The starting design was an antibody Fv that sat against strands, loops and a short helical stretch of a DUF427 domain-containing protein.

Target sequence: MKAVWKGATLAESEKTAVVENNHYFPPDSINKEYFRGSDKHTICPWKGKASYYHIIVGDQLNADAAWYYPAPKKAAAHIKNYLAFWHGVEVRE

Starting design: VH: QVELVQSGAEVKKPGESLKISCKGSGYSFTKYYMGWVRQAPGKGLEWMGEILVVISMTEYSPSFQGQVTISADKSISTAYLQWSSLKASDTAMYYCARGILRNRAMEYWGQGTLVTVSS VL: DIALTQPASVSGSPGQSITISCTGTSSDVMNPLGLSWYQQHPGKAPKLMIYEASKRPSGVSNRFSGSKSGNTASLTISGLQAEDEADYYCSSADFILRIMVFGGGTKLTVL

Predicted starting complex, target first:
């Protein structure tokens, strides 16, 4: 699986977890150069508190385009620190 | 043609408030970081913090968190550094510098604003 | 915690090469993408000399070169000239914490 935005490969892994139709990428599968910390958080009732990253490719910003669970509830422990993508990030084989 | 023009030198007393400005021209103001850098007399450069203008996202050095406020007004392409209560130890040269999104490099710097805080 | 250590001073003779080091702490990972070097002459704003560890901006002499090995970045000035006498600062960005740190600075003297 690959996560791609503006021609850049943000993550690539054969070991993604699929939860609610989202591919969650292992934290060691990302290309860190494209990621920037974000102050955005959201709450999922059964996964816990999500944190976000901004994505920057060249001079282009995709705000809050990735999320992850640094301290998930028990039912989501298997995706701890795994990253999922939205906001026009293409996830494909 | 990129230019960063800072407000003039300031002489203040301890306890007074101050807001200094940095006006950017010749580029798309919202597409860059604007950073603030302190240099006390005879000392090195200290990164104080920045604002990513497009989303108004601020970040502060742990050394300056809670001591200053960084802001921007997009309509006049101006960034600000603000104190609510100056101390004598705030005496320094203050630079603004434009940071590139990808690499944070600061190719363009303001001329500096000298702030003197004394009784 | 990102902290950058530079020697307080270095010196060299005209025509020689000198190297200024910048070492991150053991708790720090020096990301070449966010590594820069700045030159500052007395009374002037800093000037960007190197970015992304080894790249030169337009208008910067090829006598200035940068490199990184492990937790140490290096600025090398070849063919040393009198006008190279200045203070030099490395900087590093942490892209996750969104903070930047300068080294303490190195005074270069040309003897």
């Amino acid at each position: 699986m690959k996560a791609v935005w503006k021609g850049a490969t943000l993550a690539e892994s054969e070991k993604t977890a699929v939860v609610e139709n989202n591919h969650y990428f292992p934290p060691d599968s990302i290309n860190k150069e494209y990621f920037r910390g974000s102050d955005k958080h959201t709450i999922c009732p059964w996964k816990g508190k999500a944190s976000y990253y901004h994505i920057i490719v060249g001079d282009q910003l995709n705000a809050d385009a990735a999320w992850y669970y640094p301290a998930p509830k028990k039912a989501a422990a298997h995706i701890k620190n795994y990253l999922a993508f939205w906001h026009g990030v293409e996830v494909r084989e | 043609q990129v230019e960063l023009v800072q407000s003039g030198a300031e002489v203040k007393k301890p306890g007074e408030s101050l807001k200094i400005s940095c006006k950017g021209s010749g580029y798309s103001f919202t597409k860059y970081y604007m950073g603030w850098v302190r240099q006390a007399p005879g000392k090195g450069l200290e990164w104080m913090g920045e604002i990513l203008v497009v989303i108004s996202m601020t970040e502060y050095s742990p050394s300056f968190q809670g001591q200053v406020t960084i802001s921007a007004d997009k309509s006049i392409s101006t960034a600000y550094l603000q104190w609510s209560s100056l101390k004598a130890s705030d005496t320094a040269m203050y630079y603004c510098a434009r940071g590139i999104l990808r690499n944070r490099a600061m190719e363009y710097w303001g001329q500096g604003t000298l702030v003197t805080v004394s009784s | 915690d990102i902290a950058l250590t530079q020697p307080a001073s270095v010196s060299g003779s005209p025509g020689q090469s000198i190297t200024i080091s910048c070492t991150g702490t053991s708790s720090d990972v020096m990301n070449p993408l966010g590594l820069s070097w700045y030159q500052q002459h007395p009374g002037k704003a800093p000037k960007l000399m190197i970015y992304e560890a080894s790249k030169r901006p337009s208008g910067v002499s090829n006598r200035f070169s940068g490199s990184k090995s492990g937790n140490t970045a290096s600025l090398t000035i070849s063919g040393l000239q009198a006008e190279d006498e200045a203070d030099y600062y490395c900087s590093s960005a942490d892209f996750i914490l969104r903070i930047m740190v300068f080294g303490g600075g190195t005074k270069l003297t040309v003897l």

Numbering ran sequentially along each chain. All structures and effects were computed rather than measured, each effect resting on a prediction model's rating of the interface.

Heavy-chain Ile55 and Met57, in CDR-H2, lay against target Leu61 and His54 respectively, while heavy-chain Glu59 sat near the like-charged target Asp39. Heavy-chain CDR-H3 reached target Glu33, Arg36, Ile56 and Asp59. Light-chain CDR-L1 also touched target Glu33, and CDR-L3 met target Arg36, Gly37, Asp39 and Tyr53. Each design was made from, and compared with, the best so far: the incumbent.

## Design 1

Changing heavy-chain leucine 101 to valine and light-chain arginine 98 to tyrosine greatly reduced predicted binding. Leu101, in CDR-H3, had rested on target Ile56 and Asp59. Arg98, in CDR-L3, had hydrogen-bonded to the backbone of target Gly37 and formed a salt bridge with target Asp39. The variant could not be placed reliably, and neither edit could be blamed alone.

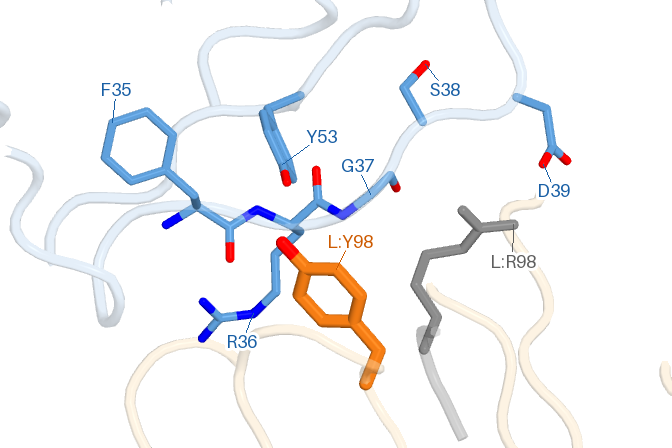
Light-chain arginine 98 (gray) to tyrosine (orange), with target residues including Arg36, Gly37 and Asp39 (blue). Here and below, any dashes link polar atoms that lie close in one sampled model; the discussion ignores those that don't recur across predictions.

## Design 2

Heavy-chain arginine 102 to glycine was predicted to weaken binding sharply. This CDR-H3 arginine had made a salt bridge with target Glu33 and a backbone hydrogen bond to target Arg36. No dependable pose emerged, but glycine removed the charge and probably loosened the loop.

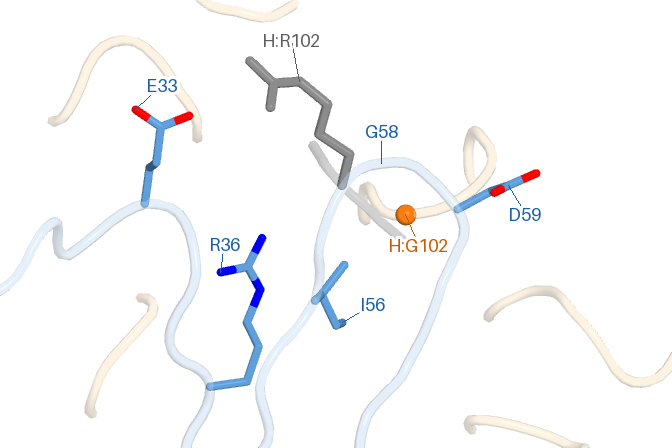
Heavy-chain arginine 102 to glycine, laid onto the earlier pose near target Glu33 and Arg36.

## Design 3

With heavy-chain arginine 102 to phenylalanine, predicted binding was again far lower, and the pose was uncertain. Since a bulky ring failed as glycine had, the position seemed to need more than size, most likely a positive charge facing target Glu33.

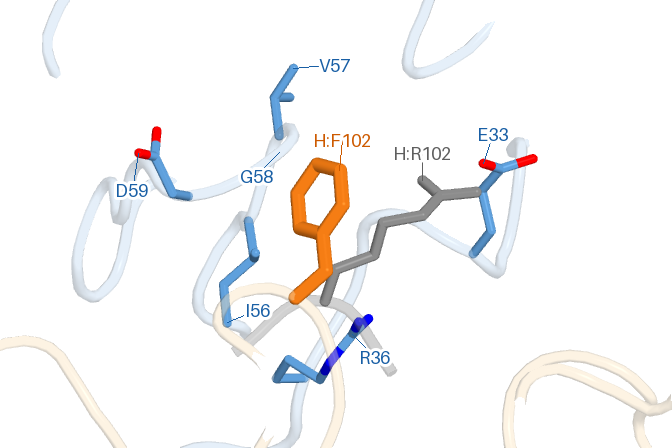
Heavy-chain arginine 102 to phenylalanine, laid onto the earlier pose near target Glu33, Arg36 and Ile56.

## Design 4

Heavy-chain leucine 101 to tryptophan, together with light-chain leucine 33 to histidine, reduced predicted binding severely. Leu33, in CDR-L1, had leaned on target Glu33. Tryptophan may have been too large for the spot beside target Ile56, but the paired edits and the lack of a trustworthy pose left that unproven.

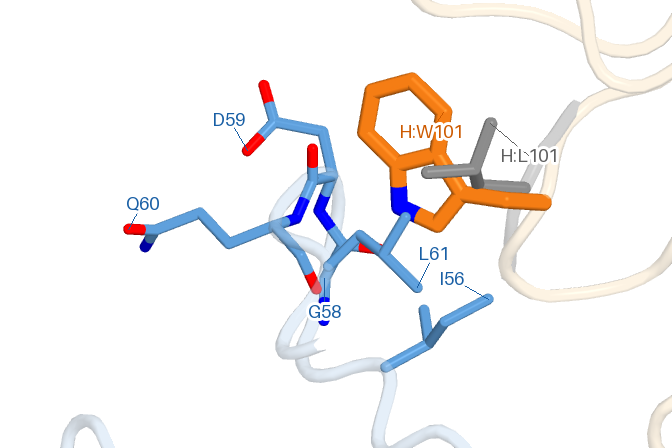
Heavy-chain leucine 101 to tryptophan, laid onto the earlier pose near target Ile56, Asp59 and Leu61.

## Design 5

The light-chain edits phenylalanine 95 to tryptophan and isoleucine 96 to leucine were predicted to weaken binding greatly. Phe95 had lain against target Arg36 and shared a backbone-to-backbone hydrogen bond with target Gly37, whereas Trp95 only grazed target Lys32. Leu96 kept the contact with target Tyr53, but light-chain Arg98 lost its hydrogen bond to Gly37. The pair apparently disturbed the seating of CDR-L3.

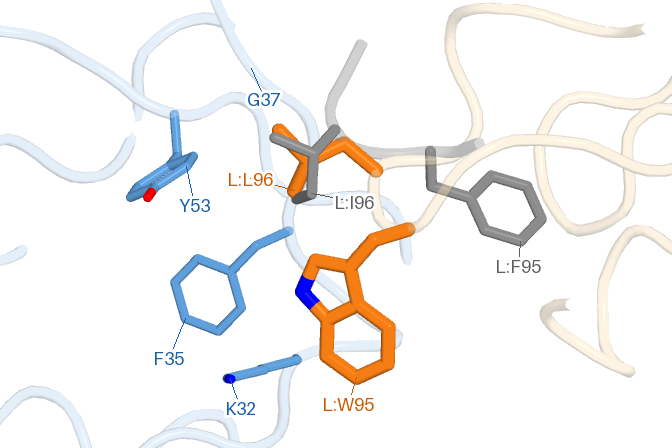
Light-chain phenylalanine 95 to tryptophan and isoleucine 96 to leucine, with the old binder laid onto the new pose near target Lys32, Gly37 and Tyr53.

## Design 6

Predicted binding fell steeply on changing light-chain arginine 98 to phenylalanine. The variant had no reliable placement. A nonpolar ring could reproduce neither arginine's hydrogen bond to target Gly37 nor its salt bridge with target Asp39, a plausible reason for the loss.

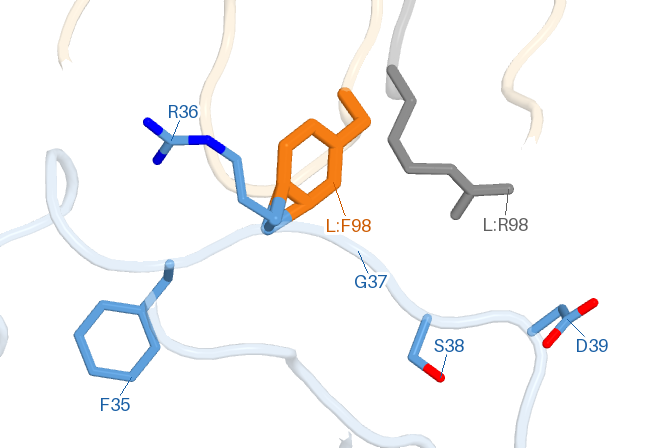
Light-chain arginine 98 to phenylalanine, beside target Arg36, Gly37 and Asp39.

## Design 7

Light-chain arginine 98 to glutamine reduced predicted binding, though less than phenylalanine had. Glutamine kept the hydrogen bond to the target Gly37 backbone and touched target Arg36, but lost the salt bridge with target Asp39. Both hydrogen bonding and charge therefore seemed to matter. The starting design remained the incumbent.

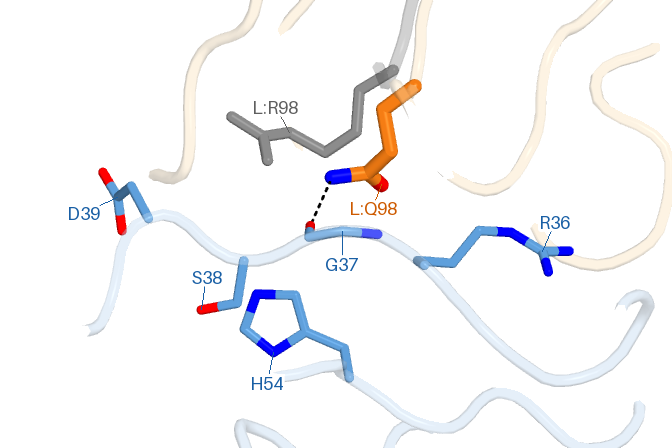
Light-chain arginine 98 to glutamine, beside target Arg36, Gly37 and Asp39.

## Design 8

Heavy-chain valine 54 to glutamate, in CDR-H2, was predicted to strengthen binding. Valine had scarcely reached target Leu61. Glutamate settled against it, and heavy-chain Leu52 now did too. A charged residue can still pack through its methylene groups, so the extra reach may have been what helped. This design became the incumbent.

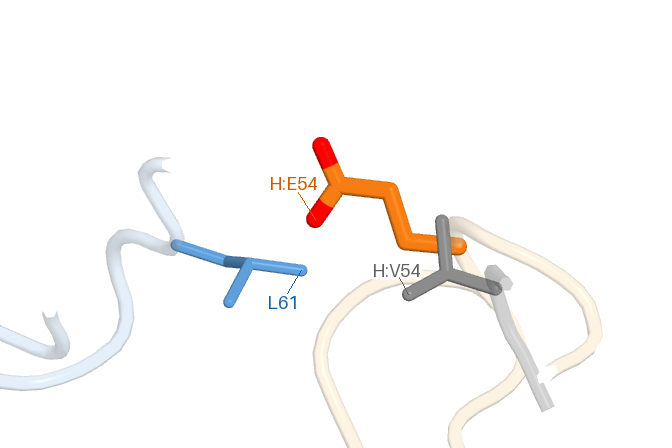
Heavy-chain valine 54 to glutamate, beside target Leu61.

## Design 9

Combining heavy-chain leucine 52 to threonine with light-chain leucine 33 to tyrosine left predicted binding much reduced. The shorter, more polar Thr52 all but lost touch with target Leu61, while Tyr33 still lay on target Glu33. Poorer packing around Leu61 was a likely contributor, although the edits were not separated.

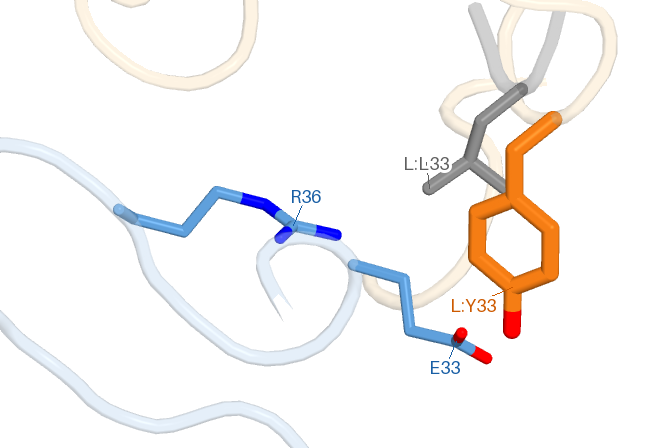
Light-chain leucine 33 to tyrosine, beside target Glu33 and Arg36.

## Design 10

Heavy-chain leucine 101 to glycine brought a large reduction in predicted binding. Glycine had no side chain to set against target Ile56 and Asp59, and no convincing pose was found. The site plausibly suited leucine's size and shape, consistent with the paired designs that had carried valine or tryptophan there.

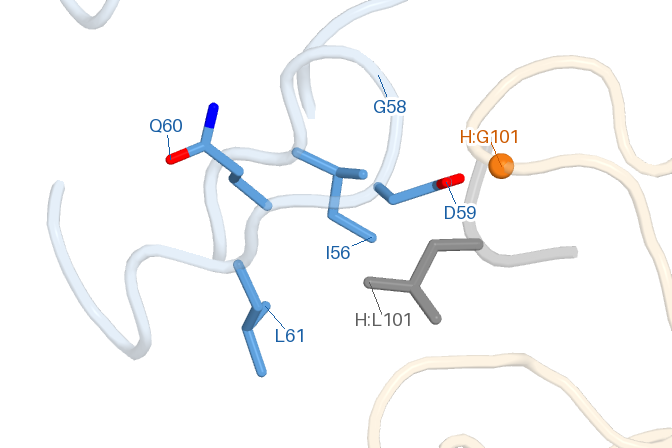
Heavy-chain leucine 101 to glycine, beside target Ile56, Asp59 and Leu61.

## Design 11

Light-chain phenylalanine 95 to tyrosine was predicted to weaken binding. The ring stayed on target Arg36, but the backbone hydrogen bond with target Gly37 disappeared, perhaps because the added hydroxyl shifted the loop. New contacts elsewhere, including light-chain Ile96 against target Phe35, did not compensate.

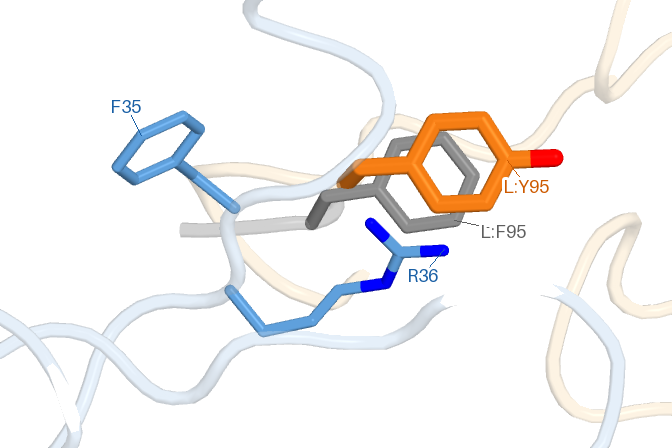
Light-chain phenylalanine 95 to tyrosine, beside target Phe35 and Arg36.

## Design 12

Changing heavy-chain methionine 57 to glutamate greatly improved predicted binding. Methionine had simply rested on target His54. Glutamate kept that contact, touched target Asp39, and hydrogen-bonded to both His54 and the Asp39 backbone. These bonds apparently outweighed the cost of sitting near Asp39's negative charge. This design, carrying heavy-chain Glu54 and Glu57, became the incumbent.

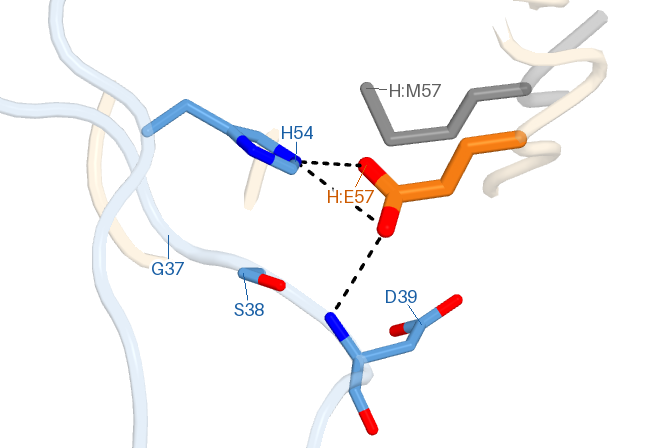
Heavy-chain methionine 57 to glutamate, beside target Asp39 and His54.

## Design 13

After heavy-chain threonine 58 to isoleucine, predicted binding was essentially unchanged. Either residue at this CDR-H2 position only brushed target Asp39, so its polarity probably mattered little. The edit was not carried forward.

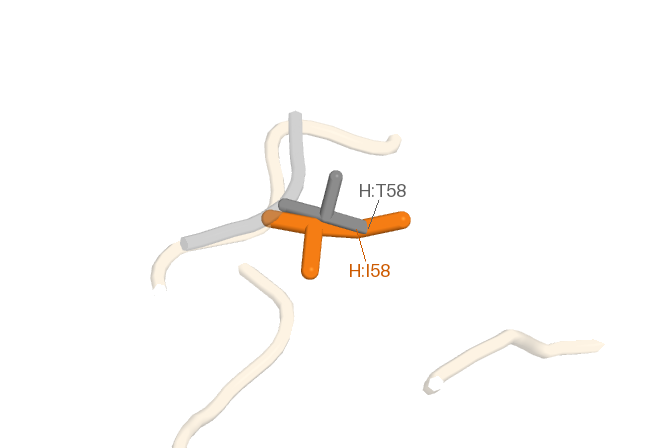
Heavy-chain threonine 58 to isoleucine, with no target residue near enough to draw.

## Design 14

Heavy-chain isoleucine 55 to tryptophan and light-chain phenylalanine 95 to tryptophan were together predicted to weaken binding drastically. In the incumbent, Ile55 touched target Ala63, and Phe95 engaged target Arg36 and Gly37. Either larger side chain might have crowded the interface, but the pose was too uncertain to tell.

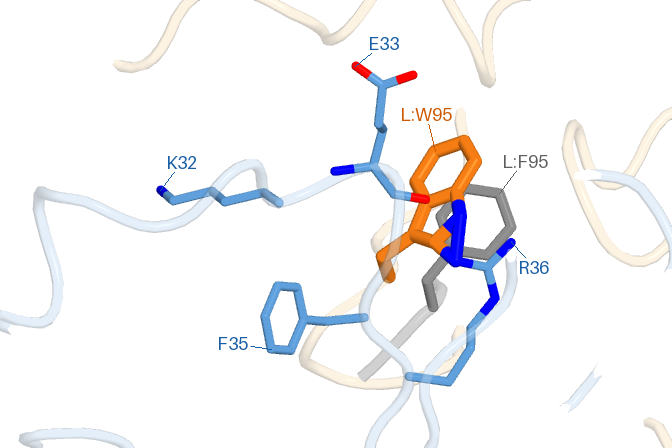
Light-chain phenylalanine 95 to tryptophan, beside target Lys32, Glu33, Phe35 and Arg36.

## Design 15

Heavy-chain glutamate 107 to aspartate, with light-chain phenylalanine 95 to asparagine, improved predicted binding. Position 107, in CDR-H3, made no lasting target contact before or after. Asn95 kept phenylalanine's contacts and added a hydrogen bond to target Arg36. That arginine also gained a salt bridge with heavy-chain Glu50, and packing and a hydrogen bond with heavy-chain Tyr33, while losing its bond to the heavy-chain Arg102 backbone. Heavy-chain Ile55 left target Ala63.

A more polar setting for Arg36 plausibly explained the gain, though neither edit was tested alone. Both passed into the new incumbent.

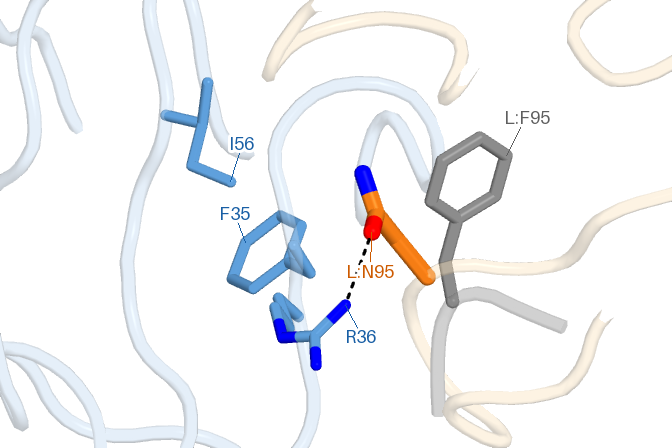
Light-chain phenylalanine 95 to asparagine, beside target Phe35, Arg36 and Ile56.

## Design 16

Heavy-chain glutamate 57 to aspartate and light-chain leucine 33 to valine reduced predicted binding. Asp57 kept the hydrogen bond to target His54 and stayed near the like charge of target Asp39, but lost its packing and the bond to the Asp39 backbone. Val33 hardly reached target Glu33. Both side chains seemed too short, although their shares of the loss were unknown.

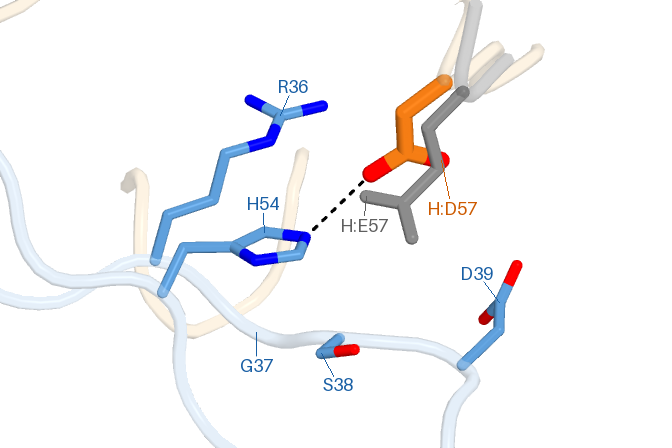
Heavy-chain glutamate 57 to aspartate, beside target Asp39 and His54.

## What the predictions favored

Design 15 was the best overall, with predicted binding far stronger than at the start and a confidently modelled interface. It carried heavy-chain valine 54 to glutamate, methionine 57 to glutamate and glutamate 107 to aspartate, plus light-chain phenylalanine 95 to asparagine.

Final design: VH: QVELVQSGAEVKKPGESLKISCKGSGYSFTKYYMGWVRQAPGKGLEWMGEILVEISETEYSPSFQGQVTISADKSISTAYLQWSSLKASDTAMYYCARGILRNRAMDYWGQGTLVTVSS VL: DIALTQPASVSGSPGQSITISCTGTSSDVMNPLGLSWYQQHPGKAPKLMIYEASKRPSGVSNRFSGSKSGNTASLTISGLQAEDEADYYCSSADNILRIMVFGGGTKLTVL

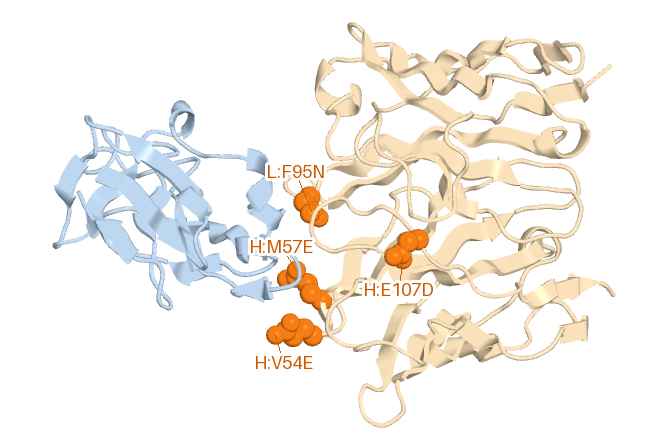
The whole final complex, with the target pale blue, the binder pale orange and side chains that differ from the start as orange spheres.

The predictions favored arginines at heavy-chain 102 and light-chain 98, facing target Glu33 and Asp39 respectively. At heavy-chain 57 they favored a hydrogen-bond acceptor long enough to reach both target His54 and the Asp39 backbone. Target Arg36 appeared best served by polar partners, namely light-chain Asn95 and heavy-chain Tyr33 and Glu50, with the CDR-L3 hydrogen bonds to target Gly37 intact.

For packing, they favored heavy-chain Leu101 on target Ile56, and side chains with enough reach at heavy-chain 52 and 54 to cover target Leu61. The evidence for heavy-chain Leu52 and Ile55, and for light-chain Leu33 and Ile96, came only from paired edits. The predictions disfavored glycine at heavy-chain 101 or 102, aromatic rings in place of either arginine, and rings larger than phenylalanine's at light-chain 95.